# Fitting a Minibinder to a Polar Site on a Metal-Dependent Hydrolase

A surface rich in histidine, arginine and serine poses a chemical problem for any binder. These side chains are well solvated by water, so a partner that covers them must replace the hydrogen bonds it displaces, at suitable distances and angles. The site considered here is such a surface, on a metal-dependent hydrolase from the Terrabacteria group, and the binder is a 71-residue miniprotein. No experimental measurements are used: every structure and every effect on binding is a computational prediction.

Target sequence: MRVRDHVVLSTAGAALASPWAGRRVLASWAGGVLIDADHFLWFCVRERSLNPLAAIRLFNEAEAPSHSATRLLHSPVALLLAFLLGTRRPLATYVALGMAVHVAIDAGHRARLNVARSTALRRDGHVCRSCGAREGAIAAHLWRQPALLPSYDTSNFVSLCSACHATAHARAGSWTPPAISGAAA

Starting binder sequence: MSAQERRLAALMRERGFSEEDVRKAVFIFGEVAGDNPDPPYSMLLEFLRRVRRALSRPVSEEDAAAIFYGA

In silico complex, binder last:
Amino acid sequence: MRVRDHVVLSTAGAALASPWAGRRVLASWAGGVLIDADHFLWFCVRERSLNPLAAIRLFNEAEAPSHSATRLLHSPVALLLAFLLGTRRPLATYVALGMAVHVAIDAGHRARLNVARSTALRRDGHVCRSCGAREGAIAAHLWRQPALLPSYDTSNFVSLCSACHATAHARAGSWTPPAISGAAA
Amino acid sequence: MSAQERRLAALMRERGFSEEDVRKAVFIFGEVAGDNPDPPYSMLLEFLRRVRRALSRPVSEEDAAAIFYGA
Repeated sequence: MRVRDHVVLSTAGAALASPWAGRRVLASWAGGVLIDADHFLWFCVRERSLNPLAAIRLFNEAEAPSHSATRLLHSPVALLLAFLLGTRRPLATYVALGMAVHVAIDAGHRARLNVARSTALRRDGHVCRSCGAREGAIAAHLWRQPALLPSYDTSNFVSLCSACHATAHARAGSWTPPAISGAAA
Repeated sequence: MSAQERRLAALMRERGFSEEDVRKAVFIFGEVAGDNPDPPYSMLLEFLRRVRRALSRPVSEEDAAAIFYGA
């Protein structure tokens, strides 16, 4: 998920929980939002820049880097160390809880996309909707996504063979599926 | 190893890539695409750039696209 999506969700969650949690909600909010500081650290090392606005722009793009070196604070080890610190500094437990929620939201987002992709493949009978190919690797391509929040609507996916899939990405922004008849609900 | 990485390895073996080249490409795929379920074309171009440097044989854009988007 994008950094801004986590800011929105963590802030909404903090607002809803604030009558019961006090400064604990701020600690969890900080954990849920600032865990993405690992992206900035990677940016500083890789790009040799301390410009935080450039880093924010990079990691809010749909093409943001998403691999282990950009996500060091998202690891199970980082979470375990944060909870262990909580045995000595109780507020750190709430920071670690916010971090865990962030990681869980990321995992849930990925799982929901994979379900939507699988559903779209079944809908299309594992046939390329662009050329009709049935052999080889057929994948669900996300050709449309609303800008405000992530969408898991299967109508945003279309099954394509590798060649048509590459063409769709090469023409991103102007490519549409050749034959969309009836949107899946 | 993810399901995407397993599919990528299988596609490369079908095309006759050595096991060493498969291991390198799987690592590069994880670095470039990560857990992205539908990576943009700029990630394919970065994948192609890296595999051309690392692998023992030439890699065409067509082969790279088929491997990358077939995973």

The starting binder meets the target mainly through the loop between its second and third helices. There, Asp35 forms a salt bridge with target Arg110, Pro37 rests on target Arg117, and Asp38 hydrogen-bonds to target His141, His165 and His169. Binder Pro40, Ser42 and Met43 gather around target Glu63, while binder Tyr41 and Tyr69 lie against the helix carrying His169.

Each step makes one swap in the incumbent, the best design so far, and is judged against it.

## Step 1: E46H

E46H is predicted to make binding no different. Glu46, in the binder's third helix, has no steady contact with the target, whereas the histidine forms a hydrogen bond to target Glu47. An exposed hydrogen bond competes with water, which may explain why this one brings no evident gain. The incumbent keeps Glu46.

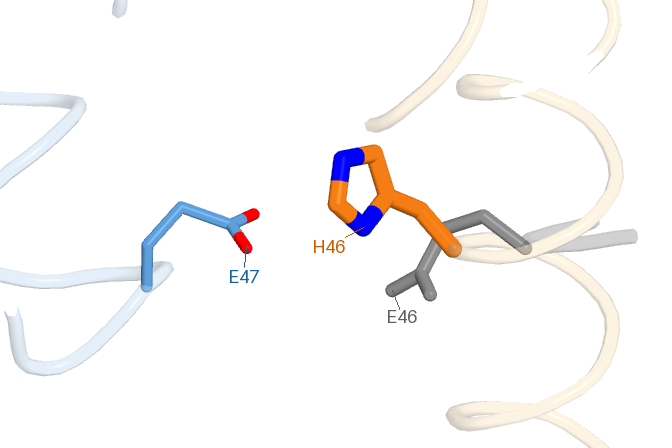
E46H beside target Glu47, with the old side chain in gray, the new one in orange and the target in blue. Each close-up shows one of several predicted models, with close polar atoms joined by dashes; the description keeps to bonds found in a majority of the models.

## Step 2: Y69Q

It would seem from the model that Y69Q leaves affinity for the target far lower. Tyr69, in the binder's fourth helix, lies against target His165, Ala166 and His169. With glutamine, no reliable bound arrangement emerges. A flat aromatic ring probably covers this helical face in a way that a flexible amide cannot, and the tyrosine stays.

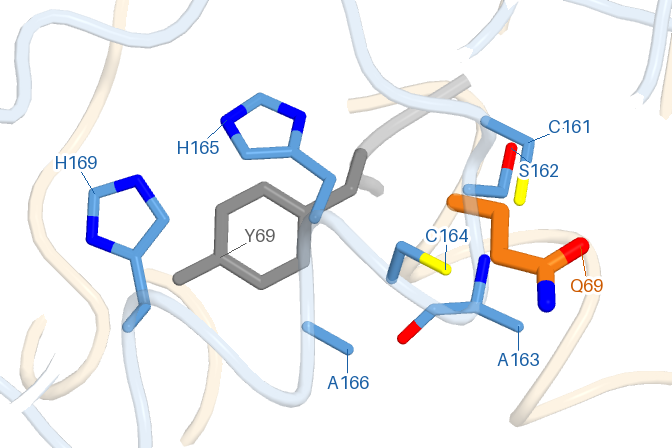
Y69Q laid onto the earlier pose, near target His165, Ala166 and His169.

## Step 3: Q4W

The modeled complex suggests that Q4W, versus the incumbent, does not appreciably change binding. Position 4 sits in the binder's first helix, and neither glutamine nor tryptophan makes lasting contact with the target. A large hydrophobic ring presumably offers little without a surface to bury itself against. The swap is not kept.

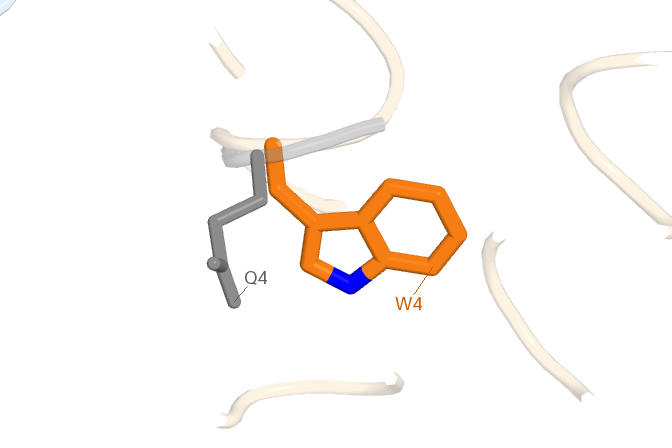
Q4W, with the old binder laid onto the new pose and no target residue close enough to draw.

## Step 4: P39I

Predicted binding with P39I worsens sharply. Pro39, in the binder's loop, accepts a backbone hydrogen bond from target His169, and the isoleucine variant cannot be placed on the target with confidence. Isoleucine has the same backbone carbonyl, so the likely loss is the proline ring's restraint on the loop, immediately beside Asp38. Pro39 is retained.

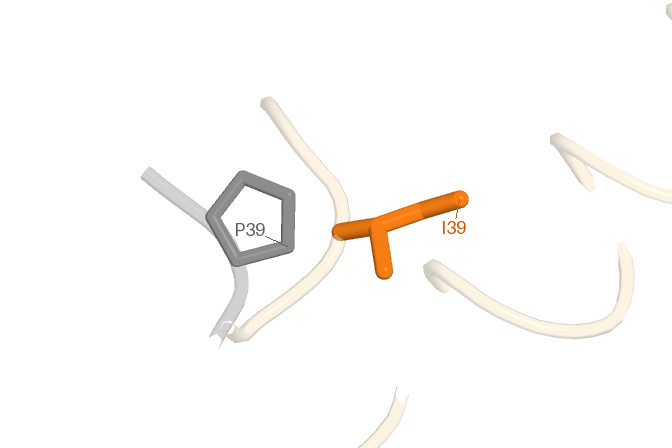
P39I laid onto the earlier pose, with no target residue close enough to draw.

## Step 5: P40S

The binder bearing P40S outperforms the incumbent in predicted binding. Serine at this loop position rests on target Glu63, just as proline does, but the binder shifts as a whole. Its Leu11 reaches target Ala137, its Glu31 forms a backbone-to-backbone hydrogen bond with target Ser68, and the backbone of its Asp35 bonds to target Asn114. Binder Tyr41, meanwhile, leaves target His169 and Ala170.

Removing this proline plausibly frees the loop to settle into a better fit. The Ser40 design becomes the incumbent.

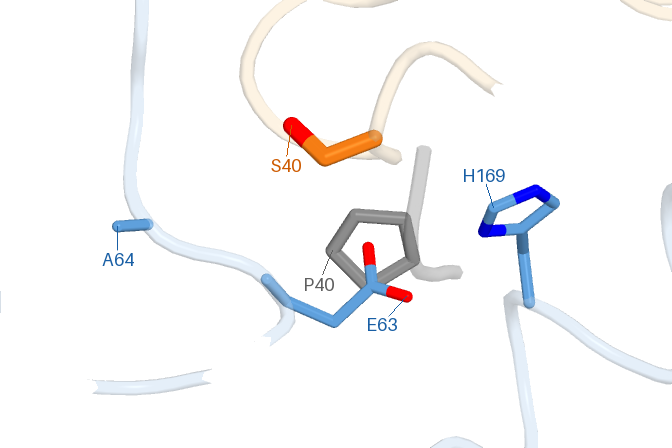
P40S near target Glu63, Ala64 and His169.

## Step 6: E46H

In the Ser40 background, E46H is predicted to make binding much weaker. Binder Glu46 now lies against target His67, and substituting histidine leaves no dependable model of the complex. An acidic side chain may suit that imidazole better than a second imidazole does. The swap that was neutral in step 1 thus appears costly once the position has joined the interface, and Glu46 remains.

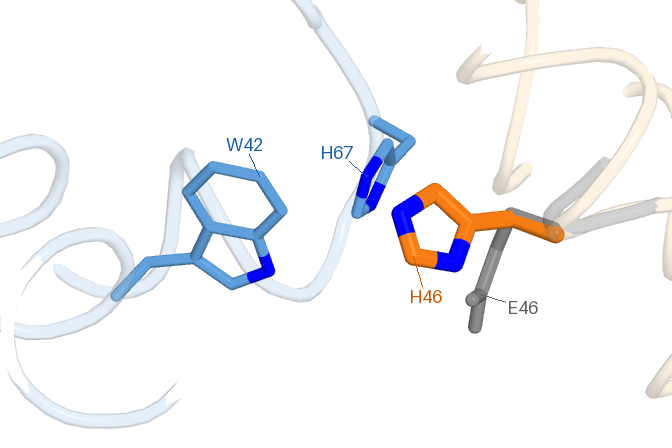
E46H laid onto the earlier pose, near target Trp42 and His67.

## Step 7: S40Q

It would seem that S40Q leaves computed affinity lower. Glutamine still rests on target Glu63, but the binder moves again. Its Tyr41 regains target His169 and Ala170, while its Asp35 loses the salt bridge to target Arg110 and its Leu11 leaves target Ala137. Binder Asp38 also comes close to the like charge of target Glu63. The longer side chain appears to displace the loop, so serine is kept.

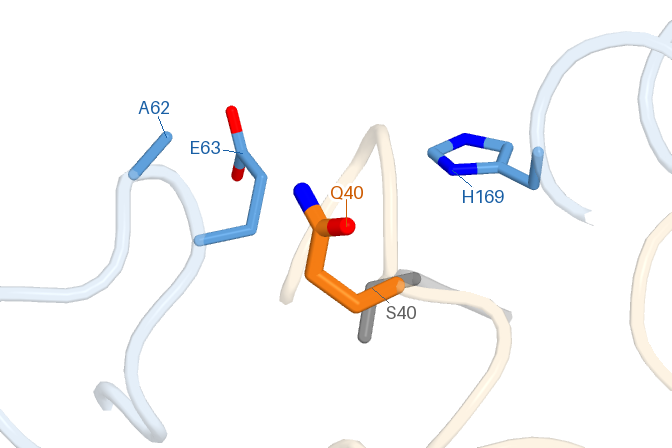
S40Q near target Ala62, Glu63 and His169, with the old binder laid onto the new pose.

## Step 8: S42A

The modeled complex suggests that S42A leaves binding essentially unchanged. In the incumbent, Ser42 of the third helix only grazes target Glu63, Ala64 and Pro65. Alanine makes no steady contact, and binder Asn36 picks up packing against target Arg110. The hydroxyl seems to contribute little in this pose, but removing it offers no advantage, and the incumbent stands.

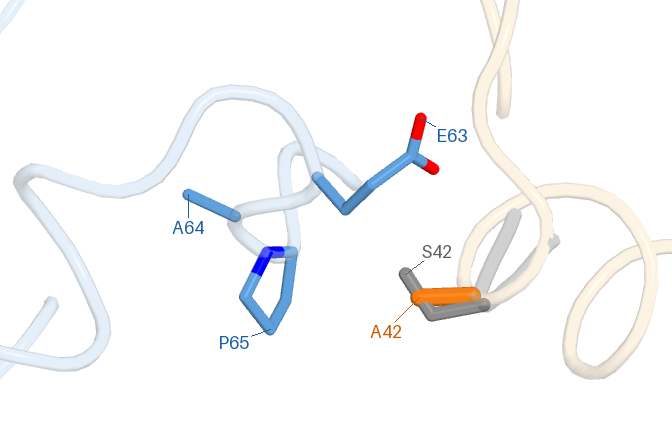
S42A beside target Glu63, Ala64 and Pro65.

## Step 9: D38E

Binding with D38E is expected to worsen greatly. Binder Asp38 hydrogen-bonds to target His141, His165 and His169 and to the backbone of target Leu142. With glutamate, the binder's placement becomes uncertain. Since the charge is conserved, geometry is the likely cause: one extra methylene could carry the carboxylate out of register with several partners at once. The swap is discarded.

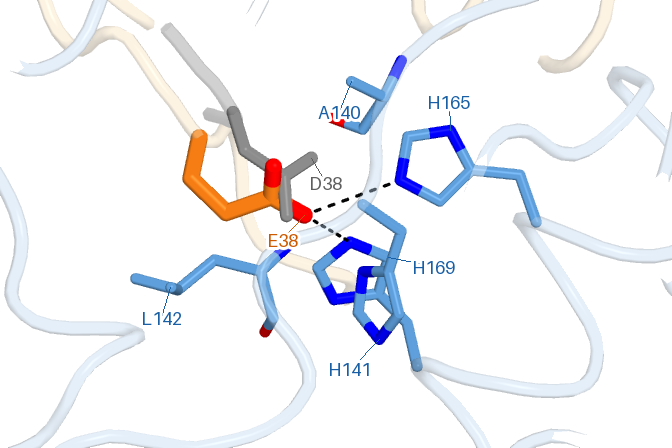
D38E among target His141, Leu142, His165 and His169.

## Step 10: V32I

The binder bearing V32I underperforms the incumbent in the prediction. Val32, in the binder's second helix, packs against target His67, whereas isoleucine only brushes Ser66 and His67. The added carbon apparently spoils a close fit instead of extending it. Valine is retained.

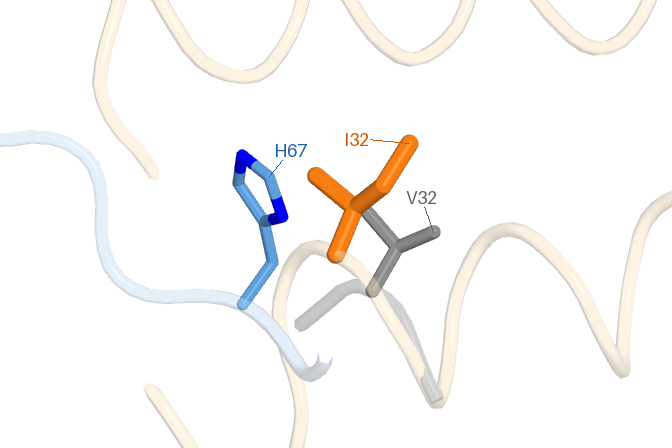
V32I beside target His67.

## Step 11: S40K

S40K makes modeled binding weaker. Lysine might be expected to pair with target Glu63, yet it makes only glancing contact with that residue and its surroundings. Binder Tyr41 returns to target His169 and Ala170, and binder Glu46 gains a salt bridge to target Arg46. However, the backbone bonds from binder Glu31 to target Ser68 and from binder Asp35 to target Asn114 disappear, as does the packing of Asp35 on target Arg110.

Together with the glutamine result, this suggests that a long side chain at position 40 disturbs the fit that serine allows. Ser40 stays.

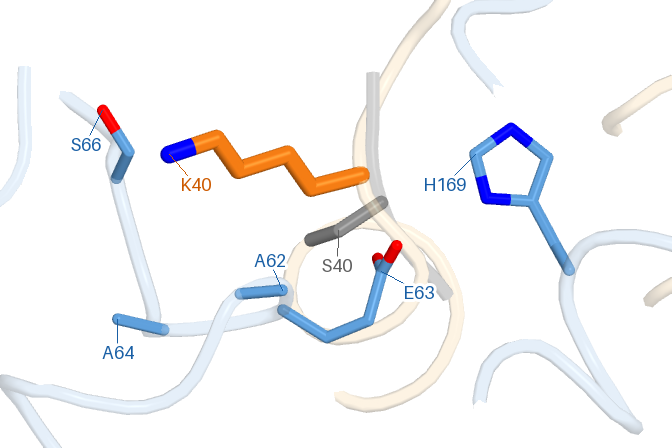
S40K near target Ala62, Glu63, Ala64, Ser66 and His169.

## Step 12: E31M

It would seem that E31M lowers predicted affinity. Glu31, in the binder's second helix, shares a backbone hydrogen bond with target Ser68, while methionine merely skims His67 and Ser68. Methionine has the same backbone groups, so the effect is presumably indirect, and the contacts do not reveal its cause. The incumbent keeps Glu31.

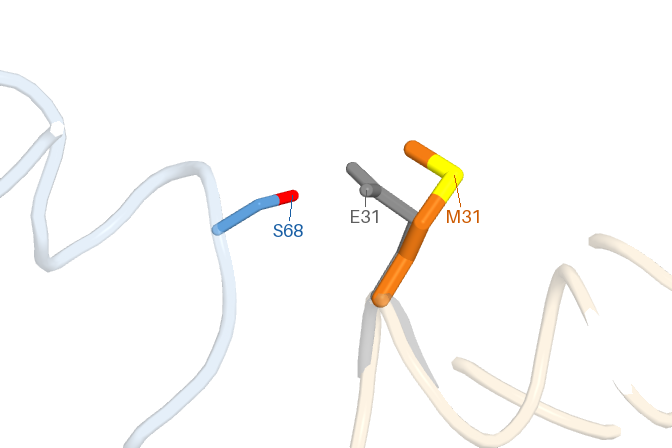
E31M beside target Ser68.

## Step 13: M43D

The modeled complex suggests that M43D, versus the incumbent, tightens binding considerably. Met43, in the binder's third helix, simply rests on target Ser66. Aspartate packs against target Pro65 and hydrogen-bonds to the Ser66 side chain and to the backbone of both Ser66 and His67. Nearby, binder Asn36 gains a hydrogen bond to target Ser66 and packing on Arg110, and binder Ser40 bonds to the backbone of target Ala64.

A short carboxylate is well suited to accepting hydrogen bonds from consecutive backbone amides and a hydroxyl, which methionine probably leaves unsatisfied. Asp43 joins Ser40 in the new incumbent.

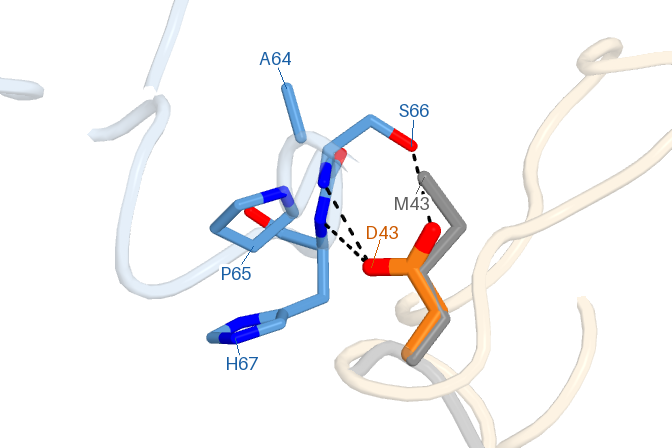
M43D against target Ala64, Pro65, Ser66 and His67.

## Step 14: A65I

Predicted binding with A65I improves. Ala65, in the binder's fourth helix, has no steady target contact, but isoleucine reaches target Ser162 and Ala166, one helical turn from binder Tyr69. Binder Tyr41 also regains target His169 and Ala170. Binder Pro37 exchanges packing on target Arg117 and Phe157 for Arg110, and binder Ser40 loses a bond to the backbone of target Glu63.

The branched side chain probably fills a gap above two small target residues, extending the surface covered by Tyr69. The swap is carried forward.

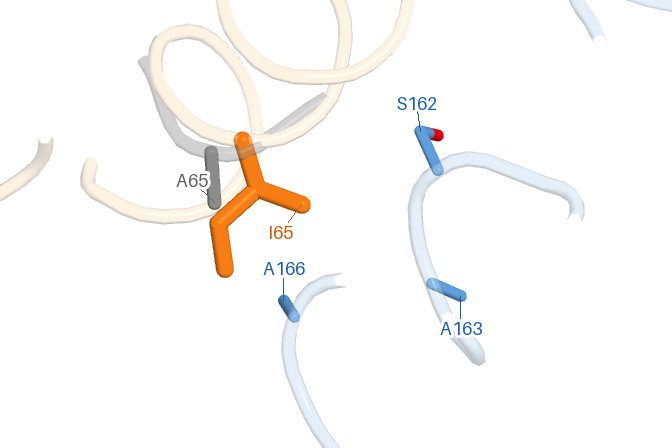
A65I near target Ser162, Ala163 and Ala166.

## Step 15: P37K

The binder bearing P37K is predicted to fall far short of the incumbent. Pro37, in the binder's loop, nestles against target Arg110, Leu113 and Asn114, and its backbone bonds to target Arg117. Lysine keeps only the Asn114 contact. Binder Asp35 loses its packing on Arg110 and its bond to Asn114, and binder Leu11 leaves target Ala137.

New contacts appear, including salt bridges from binder Asp38 to target Arg117 and from binder Glu46 to target Arg46, but they do not compensate. A flexible cation is likely a poor substitute for a compact ring between two arginines. Pro37 is retained.

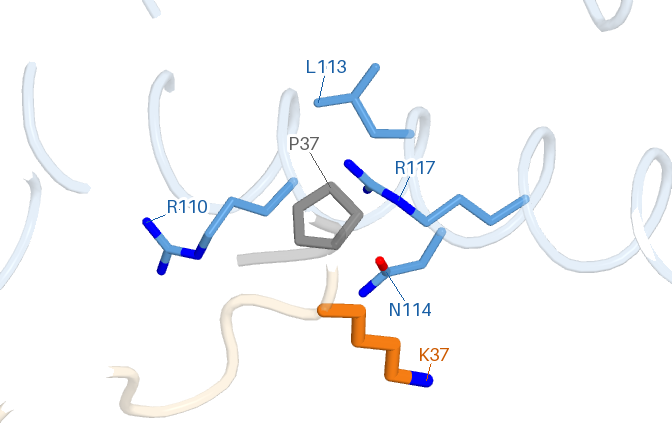
P37K beside target Arg110, Leu113, Asn114 and Arg117.

## What the target asks of a binder

The best design combines P40S, M43D and A65I. It has a confidently modeled interface and is predicted to bind far better than the starting binder.

Final binder sequence: MSAQERRLAALMRERGFSEEDVRKAVFIFGEVAGDNPDPSYSDLLEFLRRVRRALSRPVSEEDAIAIFYGA

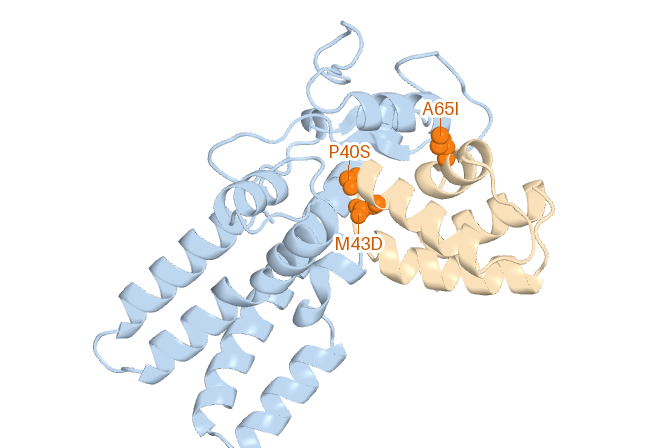
The final complex, with the target in pale blue, the binder in pale orange and the side chains that differ from the start as orange spheres.

The predictions favor two short carboxylates on the binder: Asp38 among target His141, His165 and His169, and Asp43 against target Ser66 and His67. The loop leading from one site to the other does best with proline at 37 and 39 and a small serine at 40. Binder Asp35 is never swapped, but its contacts with target Arg110 and Asn114 erode in several poorer variants.

Around this polar center, the models favor closely fitted packing. The binder's aromatic Tyr69 and branched Ile65 cover the target helix from Ser162 to His169, while its Val32, Glu31 and Glu46 lie along target His67 and Ser68.

The changes to avoid, by these predictions, are lengthening the side chains at binder positions 32, 38 or 40, replacing Pro37 with lysine or Pro39 with isoleucine, trading the Tyr69 ring for an amide, and placing methionine at 31 or, in this pose, histidine at 46. Bulk far from the target and isolated new polar contacts bring no evident benefit. The site appears to reward side chains that meet several partners at once without displacing the loop.